Engineer: How does a small protein grip a helical surface where exposed oily and aromatic side chains sit among arginines and lysines? Our target is a group II intron maturase-specific domain-containing protein from Actinomycetes, possibly just one domain of it.

The target sequence is: MPRHTTLTLEDIARQANPVLRGWLAYFTVFYPSVVIPLCRRVDRILMHWARNKYKRLKCSNRRAYKWLQRVRESAPKLFAHWALRY

The starting minibinder is: DEEEERARRREKKRRLFRDLREEIEEIYKKLKKKLKKSGDKKAFKPLEKAFKHFAKFLKTFKNLWDNFDDDDDDDDDDRRRRRRFFDFFDDDD

Modelled complex:
């Protein structure tokens, strides 16, 4: 029987970072004006994932965003796109 | 009760990725139209490649989320022959 396992933010980052590094390198060179908005969209989907995962975040976008910002501040190298300033 | 909550979460995830896919398509179309007007045709291939990478990120994230959430085994994702946004970009090879 397969066991249900929990997806953590570190698991997402480990799998996503090679792809994020690829498109960040491309967008930064060719389309710098859209890079920050796309990074914010990545953060938005991470926020929705976190709201789905954690009951205390479920009811509030603001609370989930603050949680994600605290994660970014404590582990700024966790996601490749957090190397950009925004 | 739990099954209803799982169905609500599954539907929210479906809508999230659908809405994101539509937003990305709109951004791509607007940038492509802007490049056509400017006559910068050598930027078309880099633009397409950048959006292929972003689509690949979304597919990777959705697959990770699906693999760790039993509620993600719905049949709506199997209608890929009707909606081929991610496959369309992959087929340009």
């Amino acid at each position: 029987m397969p066991r249900h396992t929990t997806l953590t933010l570190e698991d997402i980052a480990r799998q996503a970072n090679p792809v994020l590094r690829g498109w960040l390198a491309y967008f930064t060179v060719f389309y710098p004006s859209v890079v920050i908005p796309l990074c914010r969209r990545v953060d938005r989907i991470l926020m929705h994932w976190a709201r789905n995962k954690y009951k205390r975040l479920k009811c509030s976008n603001r609370r989930a965003y603050k949680w994600l910002q605290r994660v970014r501040e404590s582990a700024p190298k966790l996601f490749a796109h957090w190397a950009l300033r925004y | 009760d739990e099954e209803e909550e799982r169905a609500r979460r599954r539907e929210k995830k479906r809508r999230l990725f659908r809405d994101l896919r539509e937003e990305i398509e709109e951004i791509y179309k607007k940038l492509k139209k802007k490049l056509k007007k400017s006559g910068d045709k050598k930027a078309f291939k880099p633009l397409e490649k950048a959006f292929k990478h972003f689509a690949k990120f979304l597919k990777t994230f959705k697959n990770l989320w699906d693999n760790f959430d039993d509620d993600d085994d719905d049949d709506d994702d199997d209608r890929r022959r009707r909606r081929r946004f991610f496959d369309f970009f992959d087929d340009d090879d």

Analyst: It has to cover nonpolar surface without stranding charges away from water, and it brings two helices and a long, highly charged tail to the task. None of these binders has been made or assayed, so every structure and outcome is a prediction.

Engineer: The first mutant combines R9L and F68Q in the binder. R9, in the first helix, only grazes target N52, while F68, just past the second helix, rests on target T5, T6 and L7.

Analyst: It ranks lower than the start, which remains the current lead. The mutant has no reliable pose, so its contacts can't be read and neither mutation can be singled out.

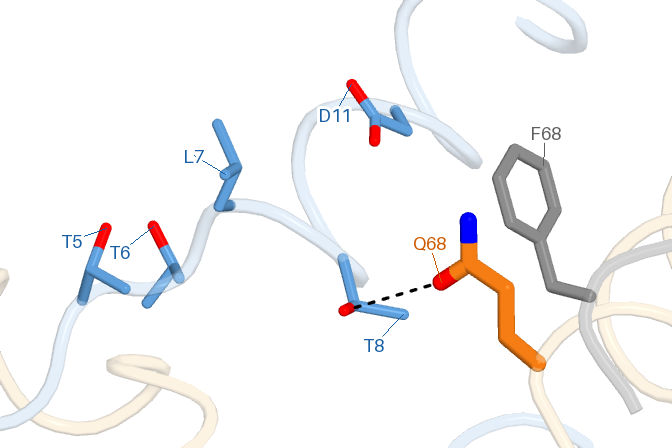
F68Q near target T5, T6 and L7, with the old side chain gray, the new one orange and target residues blue. Throughout, dashed lines are the polar contacts of just the one model drawn; the text follows the consensus of the predictions, so the two can differ.

Engineer: What about F54K? This phenylalanine in the second helix lies against target W23, L38 and V42.

Analyst: The modelled interface deteriorates, and the placement is again uncertain. Lysine probably suits that hydrophobic patch poorly, since it gives up the ring's broad surface and brings a charge that needs water.

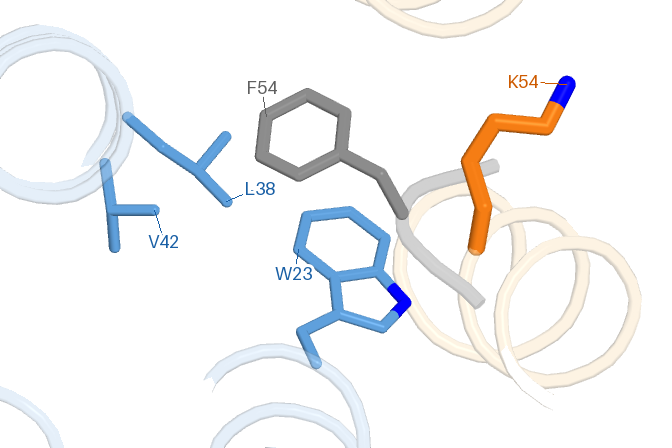
F54K with target W23, L38 and V42.

Engineer: Take H53N with L64Y, both in the second helix. H53 touches target W23, and L64 touches target Q15.

Analyst: The pair is predicted to be harmful. Without a dependable pose, I can't tell whether the smaller asparagine, the bulkier tyrosine or both are responsible.

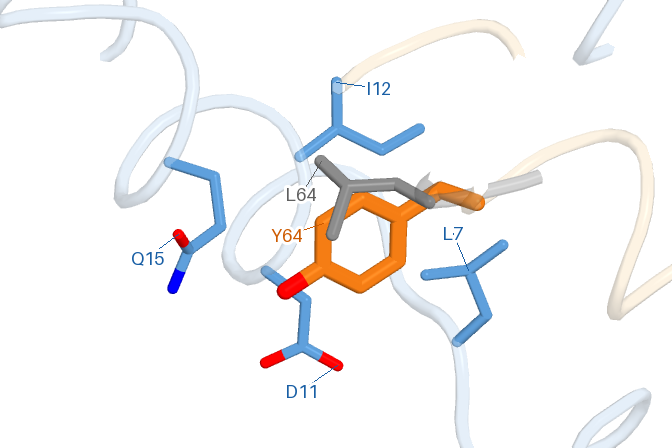
L64Y with target L7, D11, I12 and Q15.

Engineer: And A43R? The alanine, early in the second helix, makes a backbone hydrogen bond to target Y31.

Analyst: This ranks higher and becomes the current lead. The bond stays, and the arginine also lies against target F30 and Y31, plausibly because its long chain and flat tip suit aromatic rings. The pose shifts too, bringing binder tail residues F88 and F89 onto target V71 and W67, respectively.

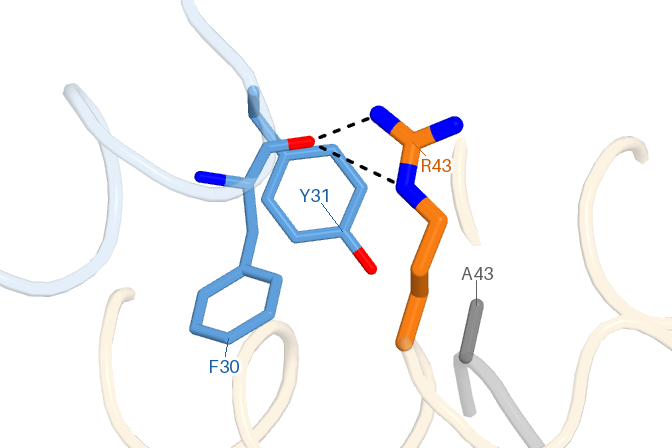
A43R with target F30 and Y31.

Engineer: On that background, consider K12R with F68Q. K12, in the first helix, has no steady partner, and F68 still sits on target T5, T6 and L7.

Analyst: The ranking is about the same, so the current lead stands. In a shifted pose, the glutamine hydrogen-bonds to target W49 and touches target K53, while R12 approaches the like charge of target R51. The new tail contacts disappear, so gains and losses may cancel.

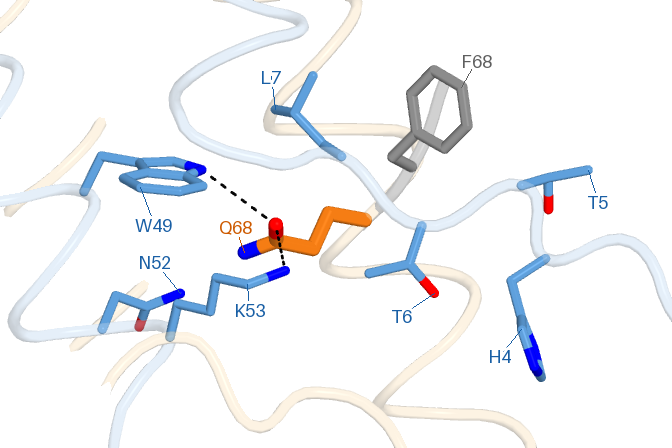
F68Q with target T5, T6, L7, W49 and K53.

Engineer: What does K12R do alone, starting from that same unengaged lysine?

Analyst: It is predicted to be harmless but brings no gain, and it isn't kept. The arginine finds no steady partner either, though the pose moves. Comparing these two mutants suggests that F68Q matters little on this background.

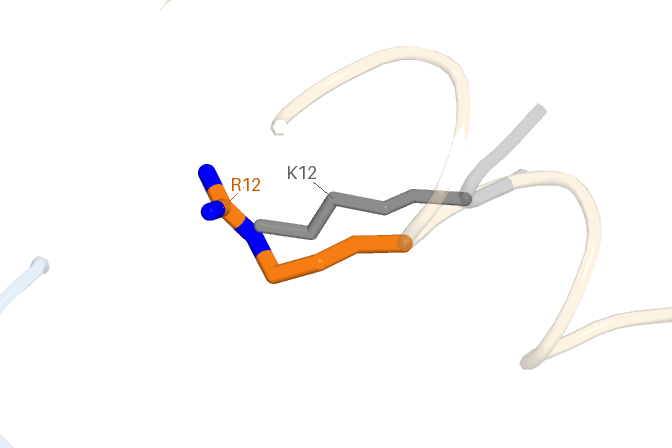
K12R, with no target residue close enough to be drawn.

Engineer: Now L16A and L64A, one in each helix. L16 leans on target H48, and L64 on target L7 and Q15.

Analyst: The modelled interface deteriorates sharply, with no trustworthy pose. Alanine probably leaves gaps where leucine filled space, though the cost can't be divided between the sites.

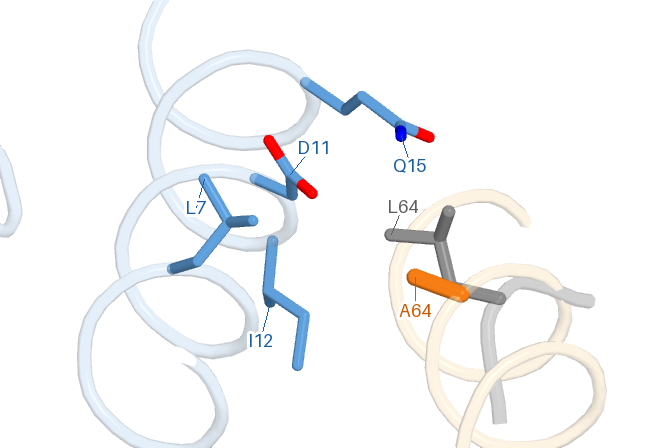
L64A with target L7, D11, I12 and Q15.

Engineer: How about P46R with W65Y, toward opposite ends of the second helix? P46 contacts target Y26, and W65 contacts target W49 and N52.

Analyst: That ranks far higher and is the new current lead. The pose shifts, with R46 against target F30. Y65 nestles among target I45, H48 and W49 and hydrogen-bonds to target H48 and N52. Removing proline may steady the helix, and the smaller ring may fit better, but neither effect is isolated.

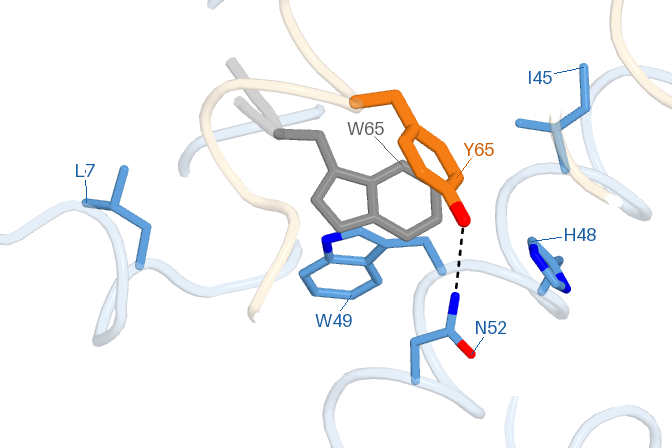
W65Y with target I45, H48, W49 and N52.

Engineer: Next is I24F with Y65F. I24, in the first helix, touches target L38, and Y65 has the packing and hydrogen bonds you just described.

Analyst: The modelled interface improves, and both are carried forward. F24 reaches target F27 as well as L38. F65 loses the hydrogen bonds and sits against target I12, I45 and W49. Better nonpolar coverage may explain the gain, and those bonds appear dispensable in this combination.

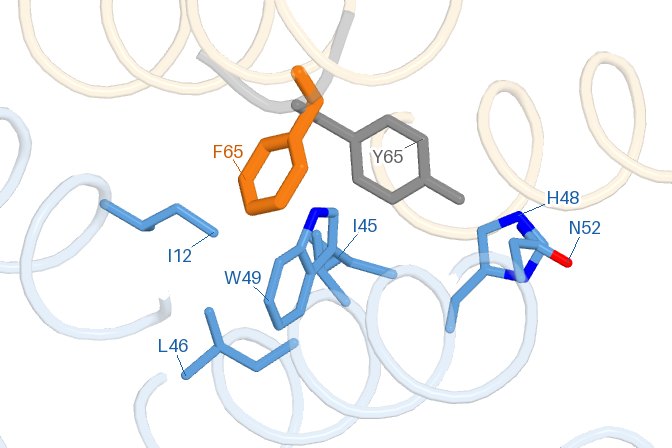
Y65F with target I12, I45, H48, W49 and N52.

Engineer: Suppose we pair H53N with F68Q. H53 now meets target G22 and W23, and F68 meets target L7.

Analyst: The ranking hardly moves, and the current lead stays. N53 keeps both neighbours and hydrogen-bonds to the backbone of target G22, while Q68 bonds to the backbone of target W49. These amides may repay what the rings supplied.

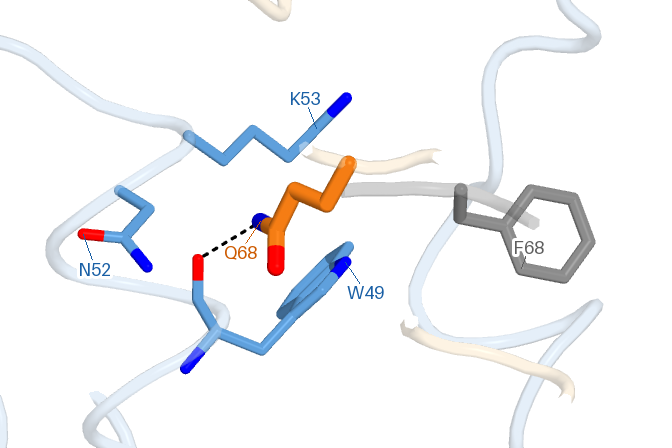
F68Q with target W49, N52 and K53, the old binder laid onto the new pose.

Engineer: What of F24V with T60I? F24 spans target F27 and L38, while T60, in the second helix, touches target V19.

Analyst: This mutant ranks far lower. Valine keeps only target L38, and isoleucine merely brushes target Q15 and V19. The pose shifts, and binder D19 loses its salt bridge to target R41. Shorter reach at 24, awkward bulk at 60 or both could be responsible.

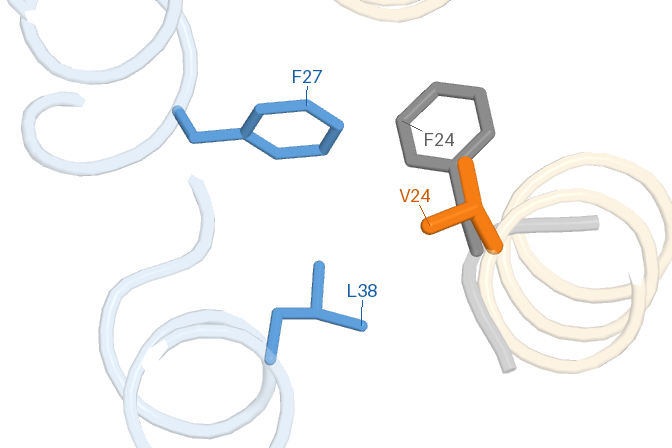
F24V with target F27 and L38.

Engineer: Then E23D with D72Q. E23, in the first helix, touches target P37 and L38 and forms a salt bridge with target R41. D72, in the tail, hydrogen-bonds to target H4.

Analyst: The pair is predicted to be neutral and isn't adopted. Aspartate loses the P37 and L38 contacts but keeps the salt bridge, which may be enough here. Q72 only skims the target around N52 to K55 and K58.

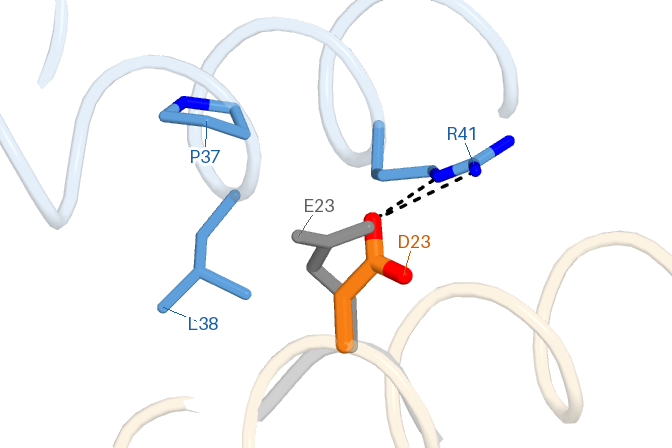
E23D with target P37, L38 and R41.

Engineer: Consider F61E with D69I. F61, in the second helix, sits among target A16, V42, I45 and L46, while tail residue D69 has no lasting contact.

Analyst: The predicted harm is large, and no convincing pose emerges. A carboxylate in that hydrophobic pocket is the likelier cause, as it would shed water without finding a countercharge, but D69I isn't ruled out.

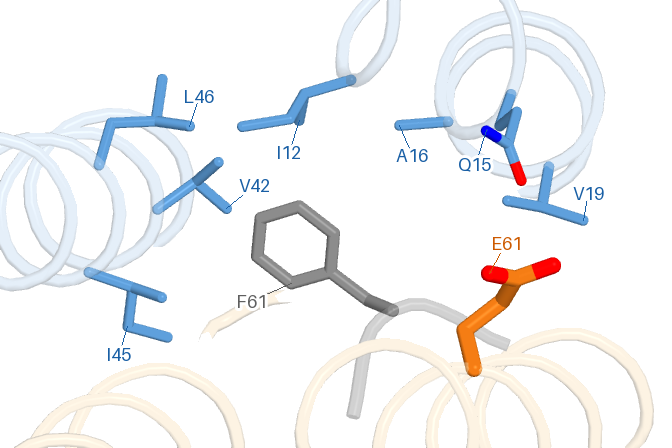
F61E with target A16, V42, I45 and L46, the mutant laid onto the earlier design's pose.

Engineer: And R9I with D71R? R9 now makes a backbone hydrogen bond to target H48, touches target N52 and lies near target K58. D71, in the tail, grazes target R3.

Analyst: These are predicted to be helpful, giving a new current lead. I9 keeps the H48 and N52 contacts without the like charge beside K58, and R71 only brushes target N52. Relief of repulsion is plausible, but unproven: the earlier R9L mutant also removed that charge and ranked lower, with a different companion and background.

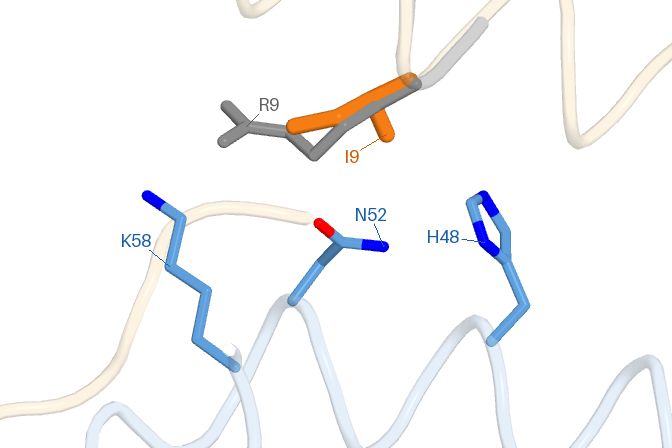
R9I with target H48, N52 and K58.

Engineer: What happens with H53N and T60I together? H53 now touches target G22, W23 and Y26, with a hydrogen bond to Y26. T60 still rests on target V19.

Analyst: The modelled interface deteriorates greatly. In a shifted pose, N53 keeps only target W23, and I60 again makes just glancing contact with target Q15 and V19. Both T60I mutants fall steeply, while H53N was tolerated alongside F68Q, so I suspect the isoleucine, though it never appears alone.

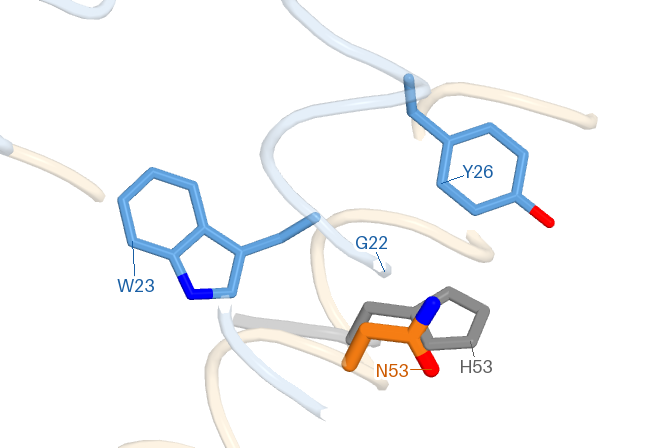
H53N with target G22, W23 and Y26.

Engineer: How do K13M and E23D fare? K13, in the first helix, is at the fringe of target H48, and E23 retains its contacts with target P37, L38 and R41.

Analyst: They rank below the current lead. Methionine settles against target H48 and W49, and aspartate keeps the salt bridge, but binder I9 loses its backbone bond to target H48. Since E23D was tolerated in another pair, methionine may be disturbing its neighbours, though the contacts don't settle it.

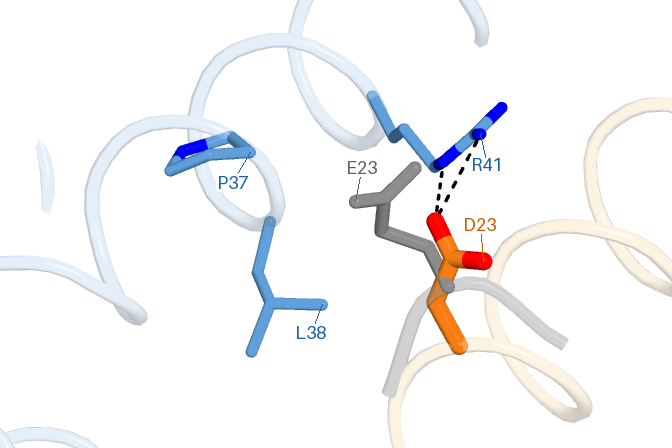
E23D with target P37, L38 and R41.

Engineer: What about R71L alone? That tail arginine makes only faint contact with target N52.

Analyst: It is predicted to be harmful. Leucine skims target N52 and K53, while binder I9 loses target H48 and N52, and binder F88 loses target V71. The local contacts don't explain this, so the effect may act through the tail's arrangement.

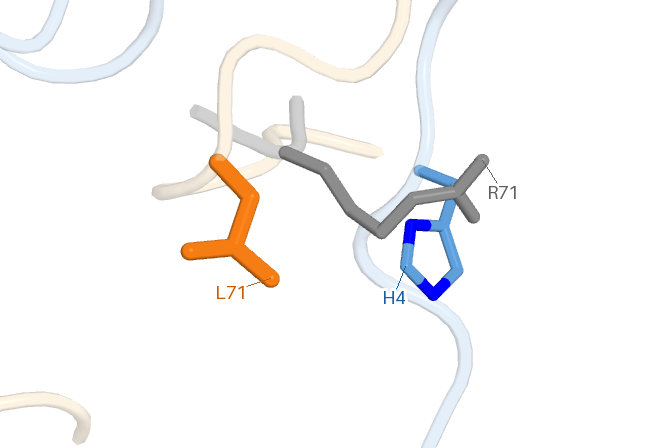
R71L with target H4.

Engineer: Which design comes out best overall?

Analyst: The one carrying R9I, I24F, A43R, P46R, W65F and D71R. It ranks far above the start, and its predicted interface is confident.

Its sequence is: DEEEERARIREKKRRLFRDLREEFEEIYKKLKKKLKKSGDKKRFKRLEKAFKHFAKFLKTFKNLFDNFDDRDDDDDDDRRRRRRFFDFFDDDD

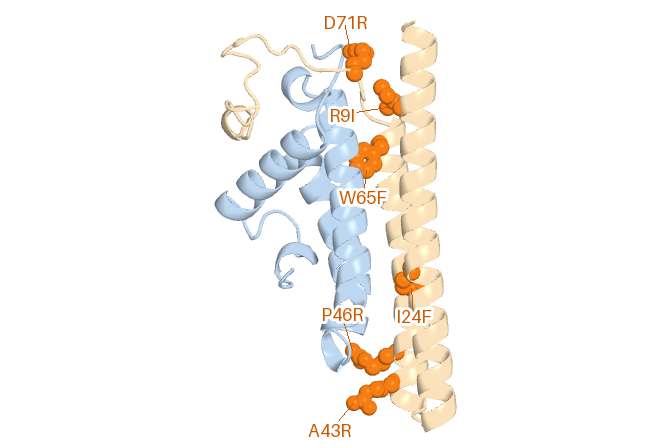
The final complex, with the target pale blue, the binder pale orange and side chains that differ from the start as orange spheres.

Engineer: So what does this target want from a binder?

Analyst: The predictions favor a broad nonpolar face. Binder F54, F57, F61 and F65 cover the target from W23 and L38 across V42 and I45 to W49, flanked by binder leucines 16, 20 and 64. Binder F24 extends that face to target F27. Not all of these are varied, and most that are change in pairs.

At the rim, the predictions favor arginine at binder 43, and in combination at 46, beside target F30. An acid at binder 23 pairs with target R41. The best design also has isoleucine at 9 and arginine at 71, with tail phenylalanines reaching target W67 and V71, while binder 12 and 68 look more tolerant.

The changes to avoid are charge at binder 54 and probably 61, trimming leucines 16 and 64 together, and leucine at 71. Isoleucine at 60 and valine at 24 are suspect too. The predictions favor hydrophobic side chains that fit the central surface, with charges kept at its edges.